# Mutating a minibinder against an SRA1/Sec31 domain-containing protein

The target is an SRA1/Sec31 domain-containing protein from Allomyces macrogynus, possibly a single domain of it. The binder has 69 residues.

Target sequence: MTIPGWNDPNAAIFHAHLDDTADAAQDQVHARLAAVVDKVKAAPPAGLNTRIIADSEKRLQDVLQRLHTHALPTPLAAQIALVLDAYEAQNADETARQLQTLSTSFVDESRWIVGLRRLLAA

Starting binder: DDDDDDDDLIIIFDDLLFFYRTLQDLLNNANDDGGGDDNYDEIEKKIRLLYKYYKDYYYDYVYLKKKKQ

Predicted starting complex, target first:
């Protein structure tokens, strides 16, 4: 029994593979970054008051929108994912290292990266 | 009321510290990379952009400090 839905993979699979993988990665980073903001707002850590959290959230709106529309450069989205991998593993030293790499690699993104650093360093 | 102004100053000071630390890291990276002309140009561009951000935030800091007295 031949399965019709599979059977002309050449250009469509190649094209779908490239576009879907990059877009899916940015969708995942978007969801993970938004979840950090929600987590910090729901349980503010010591040293972050609600105004500082709101300022950080405001700065992150630019990168969240760009992730949602798949407009972020792939290397930047990948570096954000490395930061989030370390943060979600509760590895504070590695989180700090990945944030440093993010900051020095993408200086033109500094306005929102500082907001991310505040949320993750708490 | 003073708490809001203190939060603004804390936010801006934290931004300035972040830009200072990023500058230090960039200078350390330039030393590690061996110092080619193209590398210095890239580092200079990053430093000039950080300095622009630093000036913008420093001006806001001074303004808020004078307004609060």
């Amino acid at each position: 029994m031949t399965i019709p839905g599979w059977n002309d993979p050449n250009a469509a699979i190649f094209h779908a593979h490239l576009d879907d993988t990059a877009d899916a990665a940015q969708d995942q980073v978007h969801a993970r970054l938004a979840a950090v903001v929600d987590k910090v707002k729901a349980a503010p850590p010591a040293g972050l008051n609600t105004r500082i959290i709101a300022d950080s959230e405001k700065r992150l709106q630019d990168v969240l929108q760009r992730l949602h529309t798949h407009a972020l450069p792939t290397p930047l989205a990948a570096q954000i994912a490395l930061v989030l991998d370390a943060y979600e593993a509760q590895n504070a030293d590695e989180t700090a290292r990945q944030l440093q790499t993010l900051s020095t690699s993408f200086v033109d993104e500094s306005r929102w990266i500082v907001g991310l650093r505040r949320l993750l360093a708490a | 009321d003073d708490d809001d102004d203190d939060d603004d100053l804390i936010i801006i000071f934290d931004d300035l510290l972040f830009f200072y630390r990023t500058l230090q890291d960039l200078l350390n990276n330039a030393n590690d990379d061996g110092g080619g002309d193209d590398n210095y140009d890239e580092i200079e561009k990053k430093i000039r952009l950080l300095y622009k951000y630093y000036k913008d935030y420093y001006y806001d800091y001074v303004y808020l400090k004078k307004k609060k007295q």

The site is mostly helical. It includes the target's arginines R51, R59, R111, R117 and R118, the nonpolar I52, V107, I113 and V114, and polar residues such as Q100, S103, T104 and S110. Two binder helices lie against it.

All structures and effects described here are computed, and none has been confirmed by experiment. Each step mutates one binder residue in the template, the best design so far, and is compared with that template.

## D15->E

The predicted effect of D15->E is negative. In the template, D15 on helix 1 forms salt bridges with the target's R59 and R118. Glutamate keeps the charge but reaches one carbon farther, which may spoil the fit between the arginines. The variant has no reliable pose in which to check this, and D15 stays.

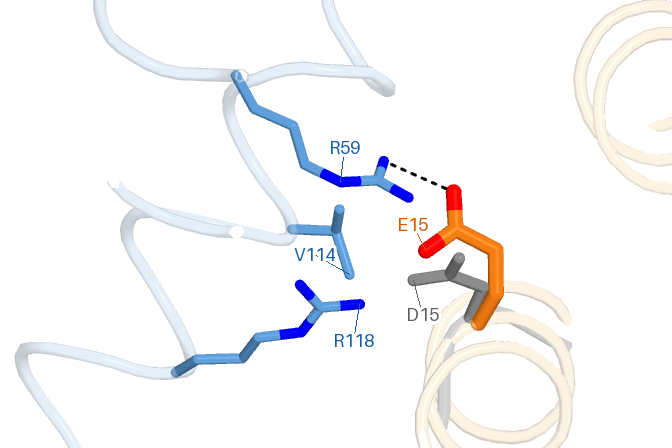
D15->E near the target's R59, V114 and R118, with the old side chain gray, the new one orange and target residues blue. Each close-up shows one of several predicted models, with close polar atoms joined by dashes; the text counts only contacts that most of the models share.

## F18->M

With F18->M, predicted affinity is about unchanged. The ring of F18, on helix 1, rests against the target's S103, S110, I113, V114 and R117. Methionine reaches only V114 and R117, yet this flexible, nonpolar chain appears to be an adequate substitute. The template keeps F18.

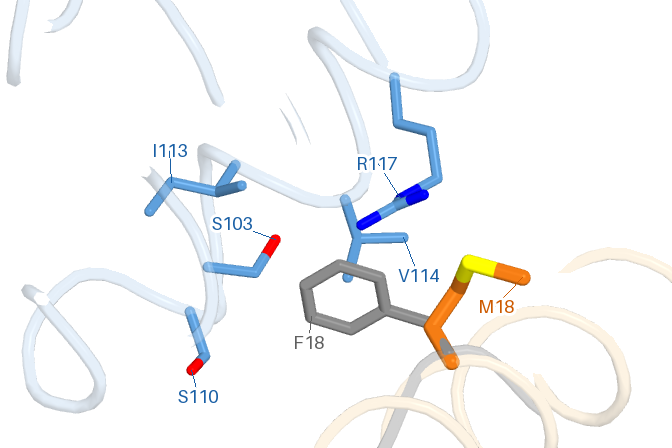
F18->M with the target's S103, S110, I113, V114 and R117.

## F19->N

F19->N leaves the modelled interface about as good as before. F19 on helix 1 lies against the target's S110, whereas asparagine makes no lasting contact. The binder's I11 also loses its contact with target I52 and its backbone hydrogen bond to R118. These losses seem to cost little, but the mutation is not adopted.

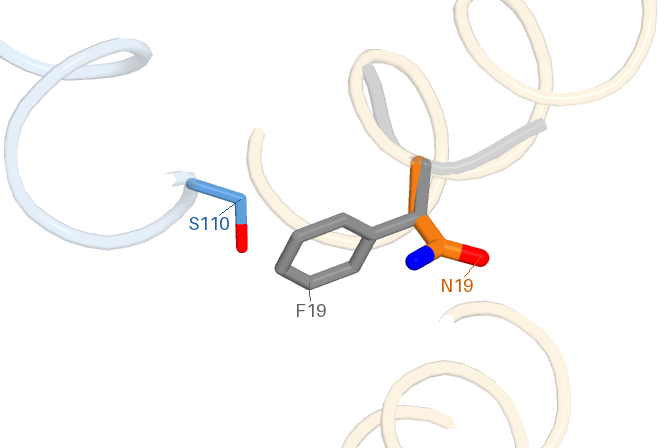
F19->N beside the target's S110.

## Y57->M

The predicted effect of Y57->M is neutral. Y57 on helix 2 hydrogen-bonds to the target's R59. Methionine lacks the hydroxyl and finds no stable partner, which suggests that this bond is dispensable. The template is unchanged.

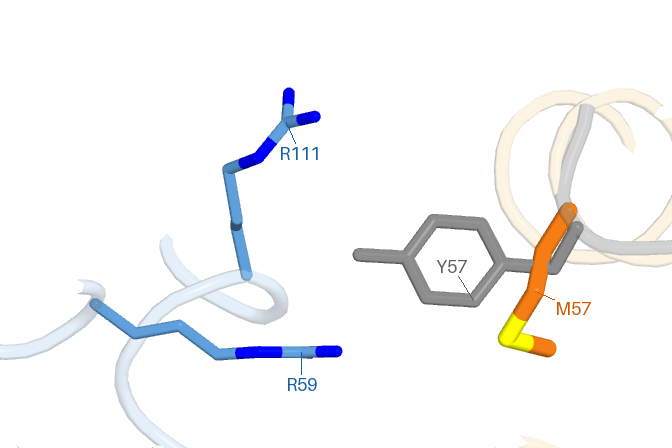
Y57->M with the target's R59 and R111.

## L26->I

Predicted affinity holds roughly level with L26->I. L26 on helix 1 sits against the target's T104. Isoleucine has the same size and nonpolar character and could plausibly do likewise, although the variant's pose is too uncertain to tell. L26 stays.

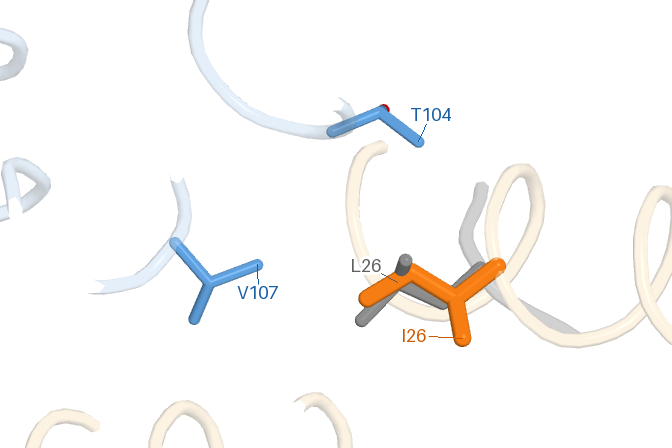
L26->I near the target's T104 and V107.

## K52->Q

K52->Q makes no real difference to the modelled interface. Neither side chain at this helix 2 position holds a contact with the target, so the charge probably matters little. Elsewhere, the binder's D25 loses its hydrogen bond to target Q100 without evident cost. K52 is retained.

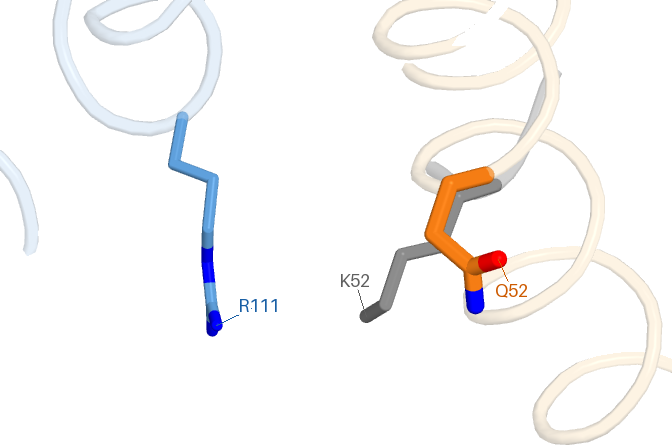
K52->Q with the target's R111.

## F18->L

Predicted affinity falls with F18->L, and the variant cannot be placed with confidence. Since methionine is tolerated here, losing the aromatic ring is not a sufficient explanation. Leucine is shorter and branched, and may fit the surface around the target's V114 and R117 less well than either alternative. F18 remains.

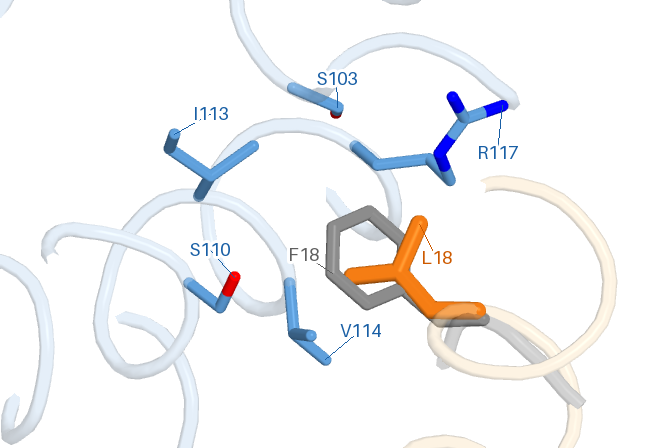
F18->L with the target's S103, S110, I113, V114 and R117.

## N29->R

For N29->R, the predicted effect is negligible. N29 on helix 1 only grazes the target's T104, so there is little to lose. The pose with arginine is unreliable, leaving any new contacts unknown, and the template keeps N29.

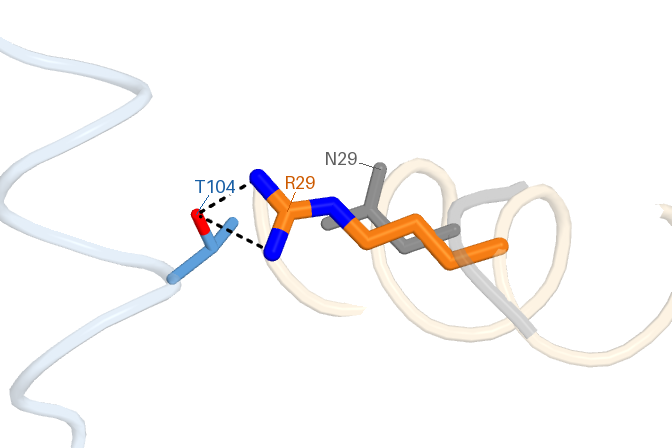
N29->R near the target's T104.

## L26->R

The modelled interface deteriorates with L26->R. A long, charged side chain replaces the leucine that meets the target's T104. Given the neutral result with isoleucine, the position probably prefers a compact nonpolar residue, though neither variant has a dependable pose. The mutation is dropped.

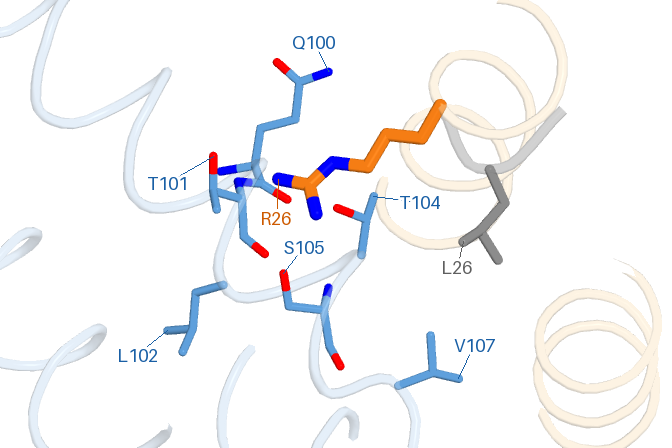
L26->R, with the variant laid onto the earlier design's pose, near the target's Q100, T101, L102, T104, S105 and V107.

## L50->W

L50->W has little effect on predicted affinity. L50 on helix 2 presses against the target's V107, which the bulkier tryptophan only brushes. The binder also loses D7's hydrogen bond to target N49 and T22's contact with target S103. Extra bulk seems to add nothing, and it is not carried forward.

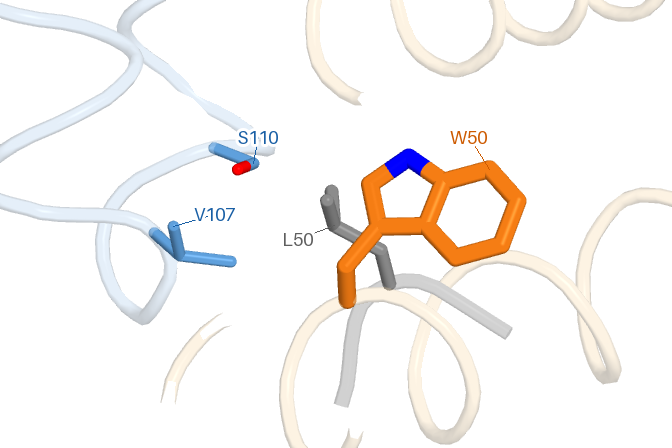
L50->W with the target's V107 and S110.

## L49->D

The predicted effect of L49->D is negative. L49 on helix 2 covers the target's V107 and D108. Aspartate would put a charge beside the nonpolar valine and a like charge beside D108. Either could explain the result, but no trustworthy pose emerges to confirm it. L49 stays.

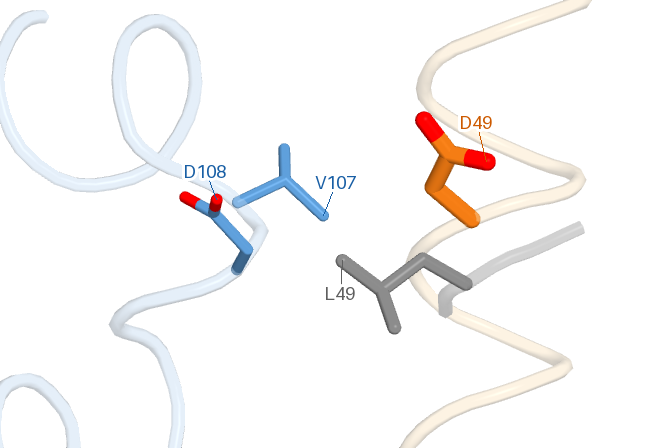
L49->D beside the target's V107 and D108.

## R21->N

Predicted affinity rises with R21->N. R21 on helix 1 holds a positive charge close to the target's R117. The neutral asparagine makes no steady contact of its own, so the gain most likely comes from relieving repulsion. This variant becomes the template.

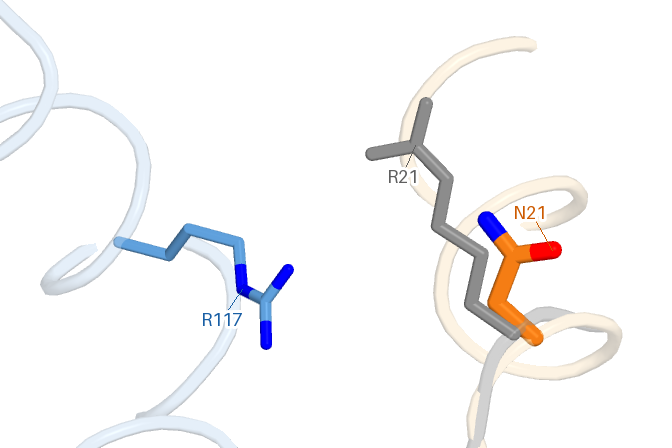
R21->N near the target's R117.

## D15->A

With D15->A, the modelled interface deteriorates. The salt bridges to the target's R59 and R118 disappear, and alanine makes only glancing contact with V114 and R118. The binder's Y57 now leans on R59, evidently without compensating. Together with the glutamate result, this suggests that both the charge and the length of aspartate matter. D15 is kept.

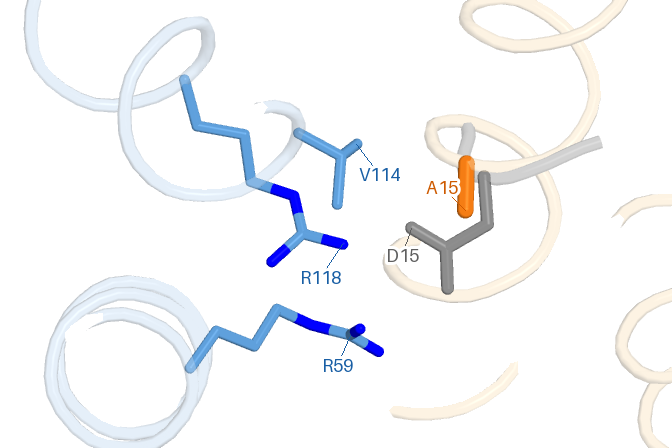
D15->A with the target's R59, V114 and R118.

## L50->I

The modelled interface improves with L50->I. Isoleucine meets the target's V107 just as leucine does, while the binder's T22 loses contact with target S103 and T104. The contacts do not explain the gain, though the different branching may suit V107 better. I50 enters the template.

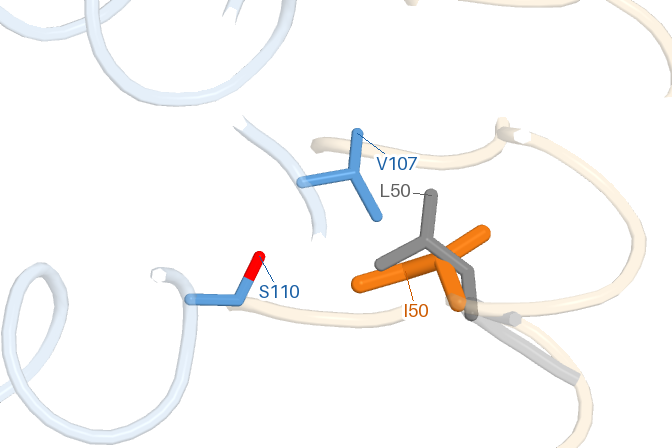
L50->I with the target's V107 and S110.

## D1->S

D1->S has a positive predicted effect. Neither residue, in the loop at the binder's N-terminus, engages the target. The binder's T22 regains its contact with target S103, but how that relates to the mutation is unclear. Removing a charge from this very acidic stretch may help indirectly. S1 is carried forward.

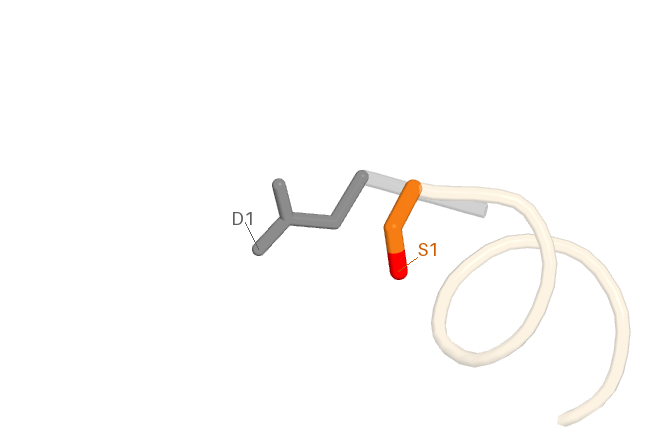
D1->S, with no target residue close enough to be drawn.

## I11->Y

Predicted affinity falls sharply with I11->Y. I11 on helix 1 nestles against the target's I52 and D55 and makes a backbone hydrogen bond to R118. Tyrosine still touches I52, but otherwise contacts L48 and hydrogen-bonds to the backbone of G47.

Along the same binder helix, D7 loses contact with target R51, and D14 loses salt bridges to R117 and R118. F18 picks up target L99 and Q100, and F19 picks up V114. The large ring appears to shift the helix, trading charge pairs for less useful contacts. The template keeps I11.

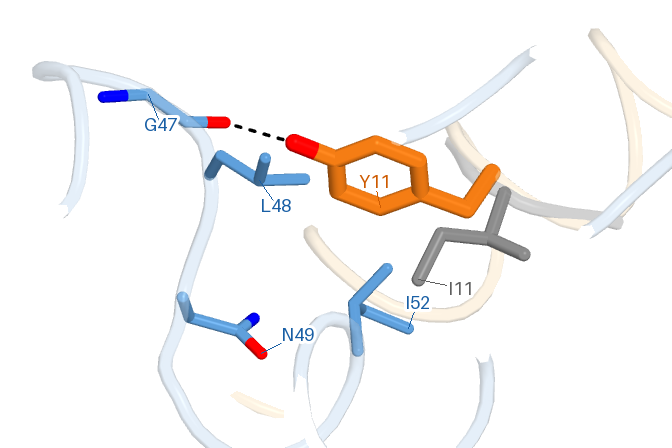
I11->Y, with the old binder laid onto the new pose, near the target's G47, L48, N49 and I52.

## I12->L

I12->L raises predicted affinity. Neither side chain at this helix 1 position has a persistent target contact, and the binder's T22 again loses target S103, so the contacts offer no explanation. Leucine generally favors helices more than isoleucine does and may steady this one. The mutation is kept.

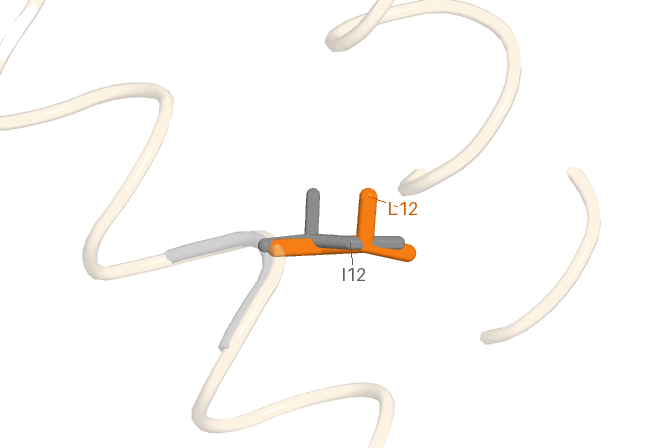
I12->L, with no target residue close enough to be drawn.

## The resulting design

The best design carries D1->S + I12->L + R21->N + L50->I. Its predicted affinity is far higher than that of the starting binder, and its interface is modelled with confidence.

Final binder: SDDDDDDDLIILFDDLLFFYNTLQDLLNNANDDGGGDDNYDEIEKKIRLIYKYYKDYYYDYVYLKKKKQ

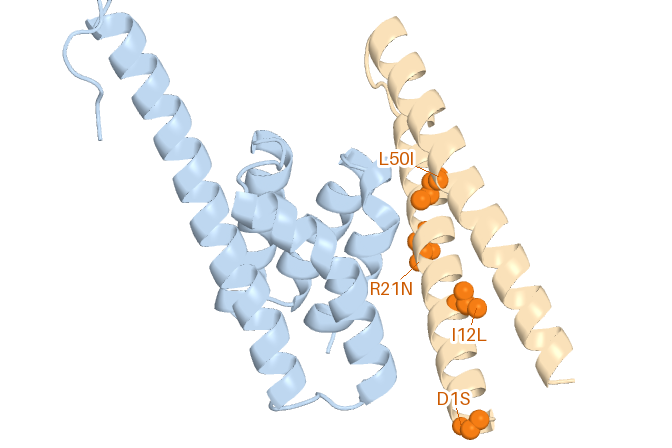
The whole final complex, with the target pale blue, the binder pale orange and the side chains that differ from the start as orange spheres.

## What this target wants from a binder

The predictions favor an acidic face on helix 1 opposite the target's arginines. Binder D4 and D8 pair with R51, D14 with R117 and R118, and D15 with R59 and R118. Of these positions only 15 is tested, and it prefers aspartate to glutamate or alanine.

Nonpolar contacts need a suitable shape. The models favor binder I11 against target I52, phenylalanine or methionine at 18 against target V114 and R117, and leucine or isoleucine at 26 near target T104. On helix 2, they favor L49 and I50 over target V107. Binder K46 and Y53 add hydrogen bonds to the target's backbone, though neither is tested. Away from direct contact, S1 and L12 help for uncertain reasons.

The predictions argue against tyrosine at binder position 11, leucine at 18, arginine at 26, aspartate at 49, and a positive charge at 21 facing the target's R117.